# Tuning a helical minibinder against FtsE

The target is FtsE, a bacterial ATP-binding protein involved in cell division. The site is a mostly helical surface with adjoining loops, where arginines and a lysine sit among hydrophobic side chains.

Target sequence: MVRFENVGLRYGLGPEVLRDLSFQIPAHSFQFLTGPSGAGKTSLLRMLFLSLRPTRGLVNMFGQDISLLDKSAIARLRQRIGIVLQDFRLLDHMTTYENVALPFRVMGRDESSYRREVVDLLKWVGLGERMEALPPILSGGEKQRAAIARAVIARPQLLLADEPTGNVDPTLARRLLNLFIQLNKSGTAVIIATHDIALMDQYQARRMVLHESRLHIYE

Starting binder, 65 residues: MSEEEREKIKRVFKRIEELEEEMEEMSADEIDSLSVEVLKELEANSLDSLAEFWAVVQDALMDKQ

Backbone model:
């Protein structure tokens, strides 16, 4: 479902931060993405989300060469991708419920068609008493749970998560990992960027390691 | 699709391009506030314009970090 061929990325005139990335993400696969801070994990996730174009190389997403797609086609592909990034926060001028429902709204669905799903997921992630709250009054952990809910609500084909359990207690971290595993078993390809060894020890999966601007994959 | 609908859609896409350029000068809070209002207006139009605008907002907010 994802294929990179000799992909490089640099910002402006700086050195390449990612070099010669050639790899695949199979449909329905589950992998951890690891590497030291600043190794380019967020940059790689942004390229996978189609919000950052490679400087060179070929990116094929869902069977399509993204260099041939216009803005409208890119936007439609992005609807098939759920993402949790610290840099892509909740919208402070929408309630928690409205934020989580955004993927369905962008698809053009009426609220009556999705309201129960959104409410049920919000209750499951422990935000049942916060649905009408605006993000500024939420704790960091509550914001993280809402962002995860938004990323998963529409059951995307690809889920990209950057340190999704970094600000939660171990019990919730295990529940969130189980949610990601259930999504994966239902057909979602999952990439979790983390440095949490305890989390990676709980579930054996493919590991993608960024080191010195290059990616190494361990089955 | 009628010719009136086609012309309305063209104006919406042209406005989205203008907003994308304006967002370069906006703060994250200004983009956040604007996106709430524009999303409401676009929900009555086409799925392509709504999805494209949301993608523009996502990129703009990620770039403001």
């Amino acid at each position: 479902m994802v294929r990179f061929e000799n992909v490089g990325l640099r910002y402006g005139l700086g050195p390449e931060v990612l070099r010669d990335l050639s790899f695949q993400i199979p449909a329905h696969s589950f992998q951890f993405l690891t590497g030291p801070s600043g190794a380019g994990k967020t940059s790689l996730l942004r390229m996978l989300f189609l919000s950052l174009r490679p400087t060179r190389g070929l990116v094929n997403m869902f069977g399509q060469d993204i260099s041939l797609l216009d803005k409208s086609a890119i936007a439609r592909l992005r609807q098939r991708i759920g993402i949790v990034l610290q840099d892509f926060r909740l919208l402070d001028h929408m309630t928690t419920y409205e934020n989580v429902a955004l993927p369905f709204r962008v698809m053009g669905r009426d609220e009556s068609s999705y309201r129960r799903e959104v409410v049920d997921l919000l209750k499951w992630v422990g935000l049942g008493e916060r649905m009408e709250a605006l993000p500024p009054i939420l704790s960091g952990g509550e914001k993280q749970r809402a962002a995860i809910a938004r990323a998963v609500i529409a059951r995307p084909q690809l889920l990209l998560a950057d340190e999704p359990t970094g600000n939660v207690d171990p019990t919730l971290a295990r529940r969130l990992l189980n949610l990601f595993i259930q999504l994966n078993k239902s057909g979602t390809a999952v990439i979790i960027a983390t440095h949490d060894i305890a989390l990676m020890d709980q579930y054996q999966a493919r590991r993608m390691v960024l080191h010195e601007s290059r990616l190494h994959i361990y089955e | 699709m009628s010719e009136e609908e086609r012309e309305k859609i063209k104006r919406v896409f042209k406005r989205i391009e203008e907003l994308e350029e304006e967002m370069e000068e906006m703060s994250a809070d200004e983009i956040d506030s604007l996106s709430v209002e524009v999303l409401k207006e676009l929900e009555a139009n086409s799925l392509d314009s709504l999805a494209e605008f949301w993608a523009v907002v996502q990129d703009a907010l990620m770039d403001k970090q």

The binder meets FtsE mainly through its second and third helices. Helix 2 runs past the target loop from Leu91 to Met94. Helix 3 lies against nonpolar target residues such as Phe49, Ala75 and Val106, and offers acidic side chains to the target's Arg46, Arg76 and Arg78.

All structures and binding effects described here come from prediction and have not been measured. Each design is made from the best one so far, the incumbent, and compared with it.

## 1. D48Y

Binder Asp48, on helix 3, forms a salt bridge with target Arg76. With D48Y in place, predicted binding is about the same, so the starting design stays the incumbent.

The tyrosine finds no lasting partner. Binder Glu52 gains a hydrogen bond to target Ser72, while helix 2 loses some contact with target His93. The salt bridge may be worth little, though these other shifts blur the comparison.

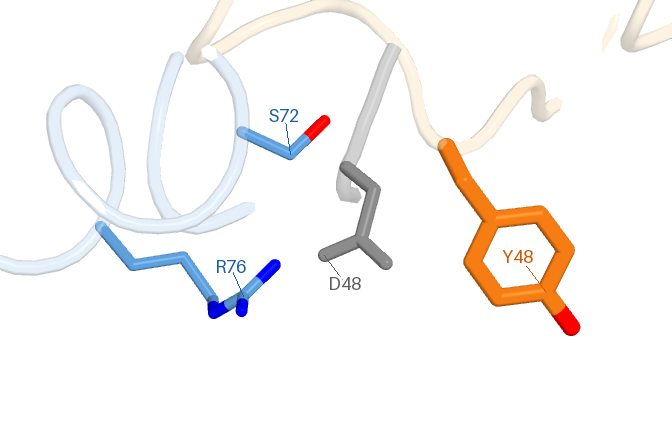
D48Y near target Ser72 and Arg76, with the old side chain in gray, the new one in orange and target residues in blue. Only one of the repeated predictions is pictured each time, with dashes for its possible hydrogen bonds; the text follows the consensus of the predictions, so the two can differ.

## 2. D59H

Further along helix 3, Asp59 rests against target Ser51 and pairs with target Arg78. Modelling D59H suggests poorer binding, and the change is dropped.

The complex cannot be placed reliably, so there are no new contacts to interpret. One plausible cost is that histidine offers the arginine no negative charge.

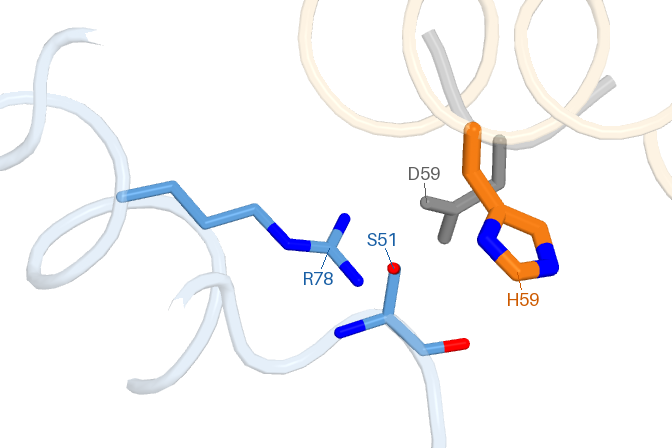
D59H with target Ser51 and Arg78.

## 3. E52L

Glu52, also on helix 3, only grazes target Lys71, Ser72 and Ala75. Computationally, the binder carrying E52L binds far better than the incumbent and takes its place.

Leucine settles against target Lys71. A lysine has a long hydrocarbon stem beneath its charged tip, and covering that stem probably pays better than holding a glutamate nearby without a steady salt bridge. Leucine also suits a helix well.

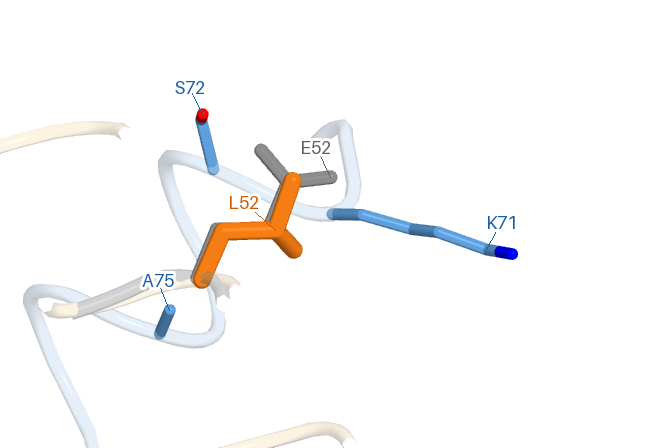
E52L beside target Lys71, Ser72 and Ala75.

## 4. D32A

On helix 2, Asp32 lies against target Leu91, Asp92 and His93. It hydrogen-bonds to the backbone of Asp92 and His93, despite sharing Asp92's negative charge. The predicted effect of D32A on binding is strongly detrimental, so the aspartate stays.

Alanine touches only Leu91. New contacts appear elsewhere, including a salt bridge from binder Asp29 to target Arg89, but they apparently cannot replace the hydrogen bonds to the loop.

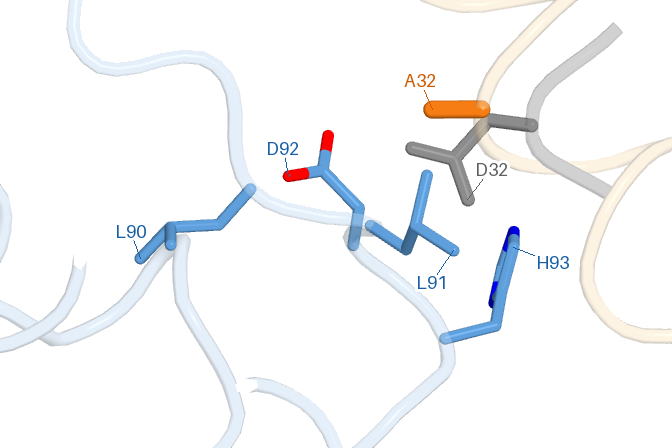
D32A at the target loop from Leu90 to His93.

## 5. Q65R

The binder's last residue, Gln65, touches target Asp87 and hydrogen-bonds to its backbone. With Q65R in place, the binder is expected to bind less well, and the incumbent stands.

Arginine only brushes target Asp87 and Arg89, forming no salt bridge. The likely cost is the lost backbone bond, which a nearby opposite charge does not automatically make up for.

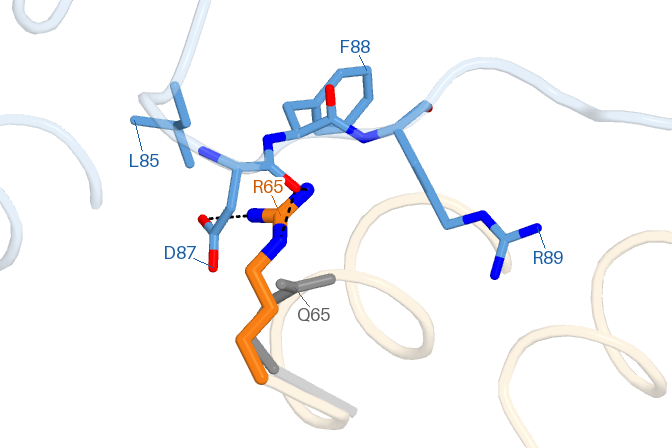
Q65R near target Leu85, Asp87, Phe88 and Arg89.

## 6. D32V

This change puts a branched, nonpolar side chain where binder Asp32 bonds to the backbone of target Asp92 and His93. The calculation for D32V points to much poorer binding, and it is not kept.

Valine leans on target Leu91 and Asp92, but its side chain cannot hydrogen-bond. Binder Val36, Leu47 and Leu61 gain contacts, while Ser33 loses its contact with target His93. Extra packing seems a poor substitute for polar bonds here.

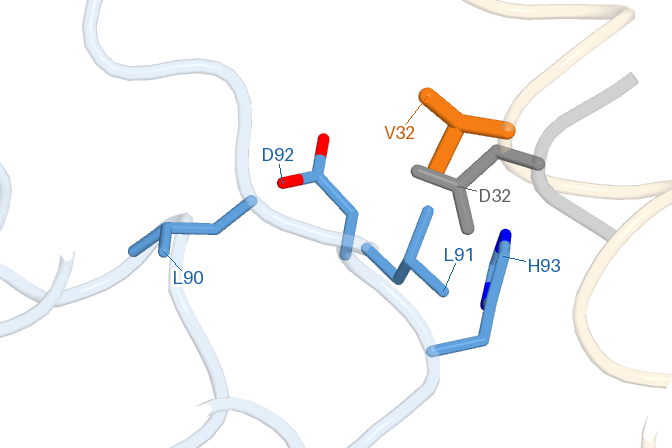
D32V with target Leu90, Leu91, Asp92 and His93.

## 7. D32E

D32E keeps the carboxylate that binder Asp32 presents to the backbone of target Asp92 and His93, but moves it one carbon further out. In the model, this binder compares very unfavorably with the incumbent, which remains the E52L design.

Glutamate still touches Leu91 and bonds to the Asp92 backbone, but it loses the His93 bond while retaining the charge repulsion. Alanine and valine also lack that bond, which suggests that reaching the His93 backbone is important.

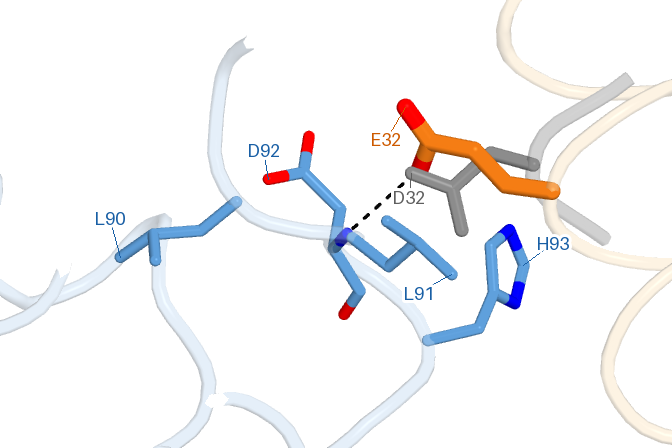
D32E alongside target residues Leu90 to His93.

## 8. V12A

Val12 sits on binder helix 1 and has no persistent contact with FtsE. The computed effect of V12A on binding is favorable, making E52L+V12A the incumbent.

Alanine does not engage the target either, although binder Asp32 gains a further hydrogen bond to target His93. The smaller side chain might let the helices settle differently, but local contacts do not explain the gain.

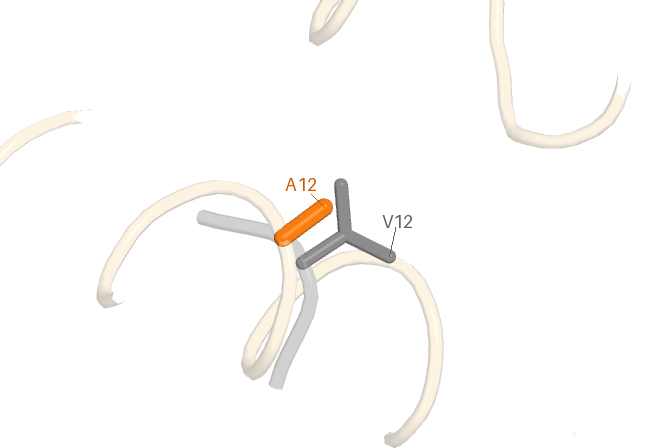
V12A, with no target residue close enough to be drawn.

## 9. L52M

Binder Leu52 rests on target Lys71. With L52M in place, the binder is predicted to bind worse, so leucine is retained.

Methionine touches the same lysine, so the contacts alone do not separate them. Its more flexible side chain may cost more to hold still, or may fit the lysine stem less snugly.

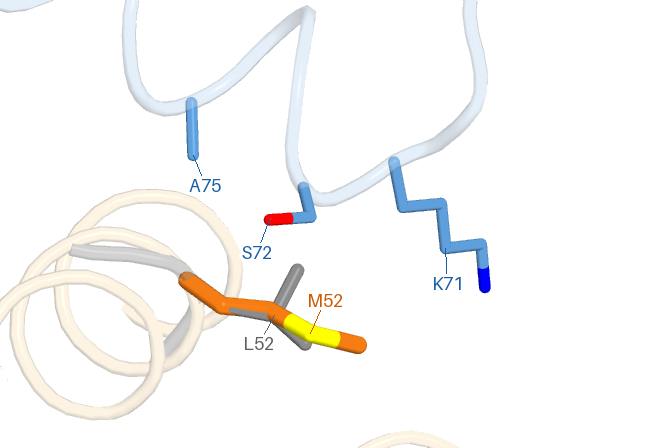
L52M near target Lys71, Ser72 and Ala75.

## 10. E20D

From binder helix 1, Glu20 makes a salt bridge with target Lys71. Modelling E20D suggests essentially unchanged binding, and the incumbent stays.

The shorter aspartate hardly reaches the lysine. The bridge appears to contribute little, as is common for ion pairs that compete with water.

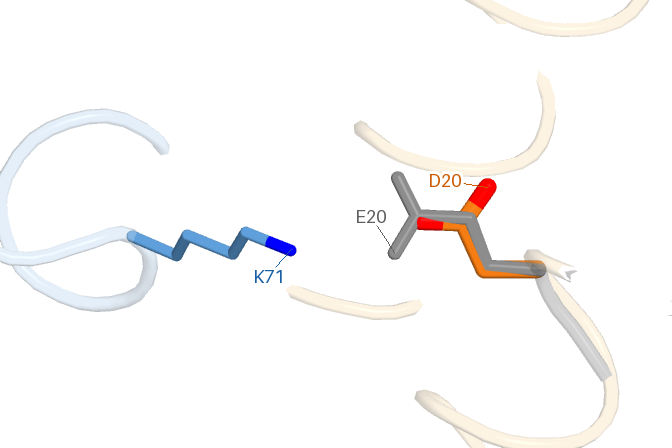
E20D with target Lys71.

## 11. E20R

E20R reverses the charge of binder Glu20, the partner of target Lys71. Computationally, this binder performs comparably to the incumbent and does not replace it.

Arginine puts a positive charge near the lysine, but binder Glu17 picks up the salt bridge. Having another acid about one helical turn away may help the binder tolerate the reversal.

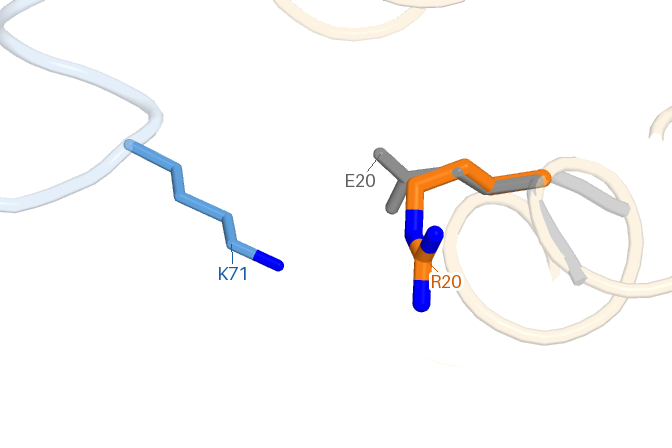
E20R beside target Lys71.

## 12. D59S

Here a small, neutral side chain replaces binder Asp59, which contacts target Ser51 and forms a salt bridge with Arg78. D59S has a detrimental effect on predicted binding and is set aside.

Serine hydrogen-bonds to Arg78 but offers no charge. Binder Gln58 also loses its bond to that arginine, and packing shifts around binder Ala55 and Met62. Together with the histidine result, this suggests that position 59 benefits from a carboxylate.

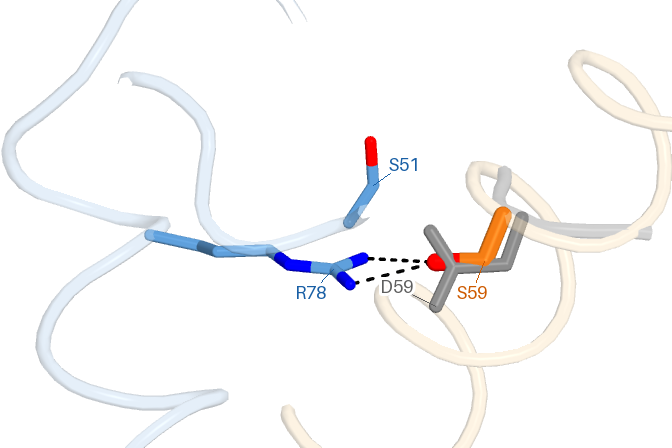
D59S near target Ser51 and Arg78.

## 13. D48P

Binder Asp48, the partner of target Arg76, sits near the start of helix 3. With D48P in place, expected binding is about the same, and the aspartate is kept.

Proline makes no sustained target contact, while binder Ala51 comes to rest on target Gln79. Proline is often tolerated in a helix's first turn, where its missing backbone NH matters little, and that may apply here.

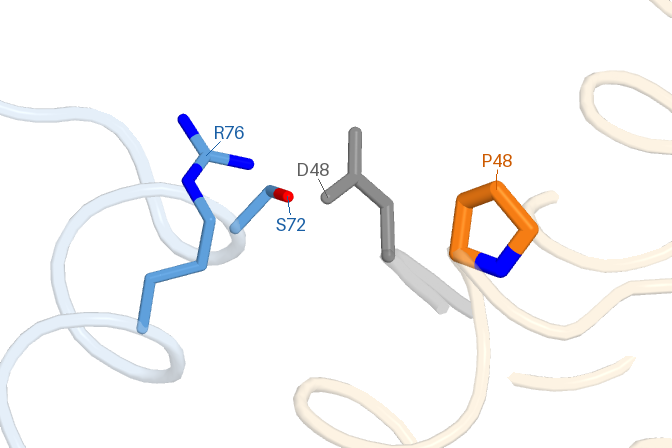
D48P with target Ser72 and Arg76.

## 14. A55Q

In the middle of helix 3, Ala55 sits against target Ala75, and its backbone hydrogen-bonds to target Arg78. The prediction for A55Q is poorer binding, so alanine stays.

Glutamine bonds to the backbone of target Lys71 and Ala75 and presses against Ala75 and Arg78. These added contacts do not explain the loss. Crowding, or the cost of stripping water from an amide, could outweigh them.

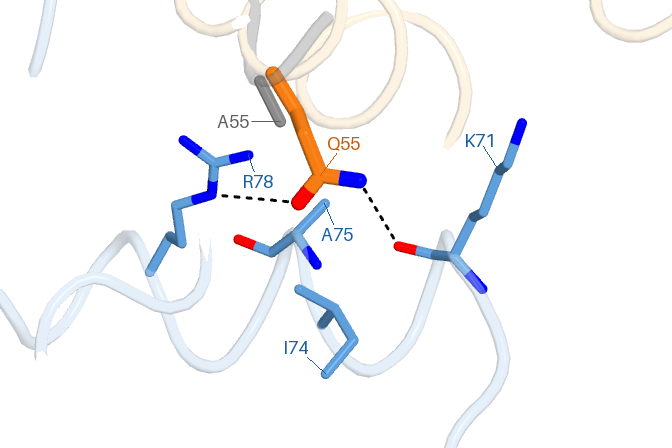
A55Q among target Lys71, Ile74, Ala75 and Arg78.

## 15. D48E

D48E lengthens the binder acid that pairs with target Arg76. Its computed binding is on a par with the incumbent's, so the change is not carried forward.

Despite its charge, glutamate holds no steady contact. Binder Ala51 and Trp54 gain packing against target Gln79 and Phe88, respectively. Tyrosine, proline and glutamate all give up the Arg76 bridge without an evident penalty, so it looks dispensable.

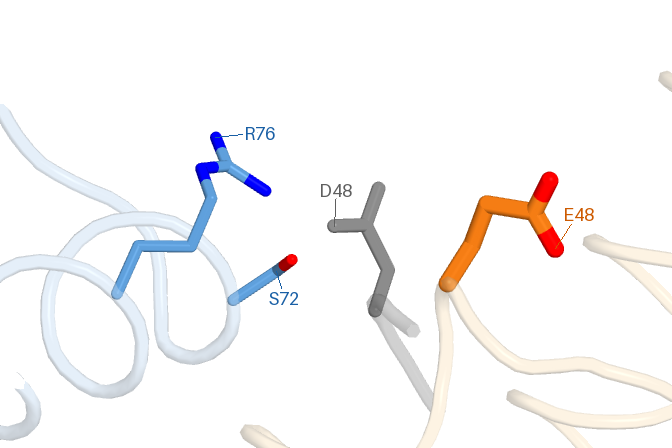
D48E beside target Ser72 and Arg76.

## 16. M62R

Near the end of helix 3, Met62 nestles among target Arg46, Phe49, Leu85 and Phe88. The modelled effect of M62R on binding is severely detrimental, and the incumbent stands.

Arginine hydrogen-bonds to target Ser51 and touches Asp87 and Phe88, but it leaves Phe49 and Leu85 and puts its charge against Arg46. Binder Ala55 also loses its backbone bond to target Arg78. Lost hydrophobic packing and charge repulsion probably both contribute.

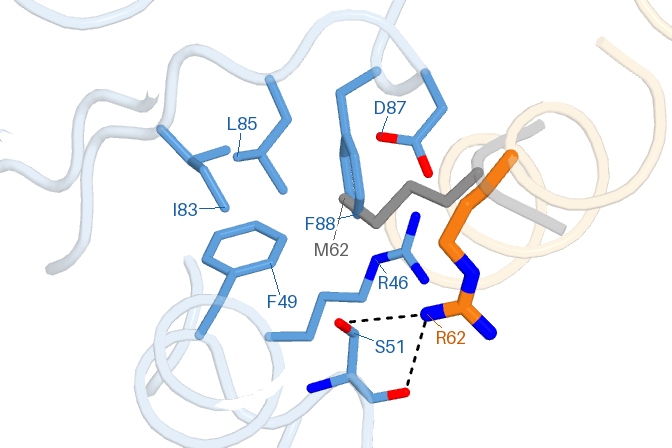
M62R with target residues including Arg46, Phe49, Ser51, Leu85 and Phe88.

## 17. D32S

In the incumbent, Asp32 bonds to the backbone of target Asp92 and His93, with a further hydrogen bond to His93, and sits close to Asp92's charge. With D32S in place, the binder is predicted to bind better and becomes the incumbent.

Serine preserves those hydrogen bonds and lies against target Leu91 and His93, while binder Ser33 adds a backbone bond to His93. The hydroxyl seems to supply the bonding that alanine, valine and glutamate fall short of, without aspartate's repulsion. Those variants lack V12A, however, so the comparison is not exact.

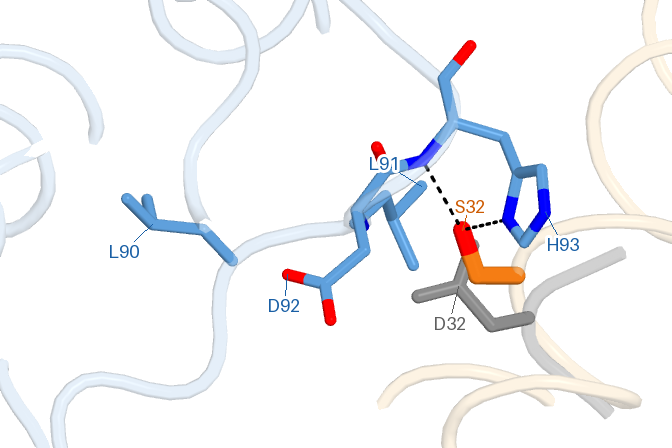
D32S at target Leu90, Leu91, Asp92 and His93.

## What FtsE wants from a binder

The best design overall is V12A+D32S+E52L. It is predicted to bind far better than the starting binder, and its interface is modelled with confidence.

Final sequence: MSEEEREKIKRAFKRIEELEEEMEEMSADEISSLSVEVLKELEANSLDSLALFWAVVQDALMDKQ

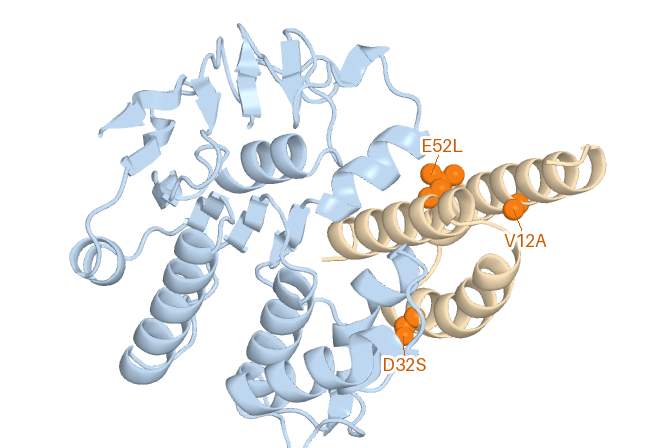
The final complex, with FtsE in pale blue, the binder in pale orange and the side chains that differ from the start as orange spheres.

On helix 2, the predictions favor a short, polar side chain at position 32 that can bond to the backbone of target Asp92 and His93. Serine does best among those tried, while nonpolar residues and the longer glutamate are costly.

On helix 3, they favor leucine at 52 against target Lys71, a small alanine at 55 against Ala75, aspartate at 59 for Arg78, and methionine at 62 on the Phe49 and Leu85 patch. They argue against glutamine at 55, removing the charge at 59 and, especially, arginine at 62. Elsewhere, glutamine is preferred to arginine at 65, and alanine to valine at 12, the latter probably for indirect reasons.

Binder Val36, Glu43, Trp54, Gln58 and Asp63 also line the modelled interface, but no design tests them. Positions 20 and 48 tolerate every replacement tried, despite their salt bridges. On this arginine-rich site, then, the predictions favor well-placed loop hydrogen bonds, close nonpolar packing and an acid facing target Arg78, while avoiding like charges beside target Arg46 and Asp92.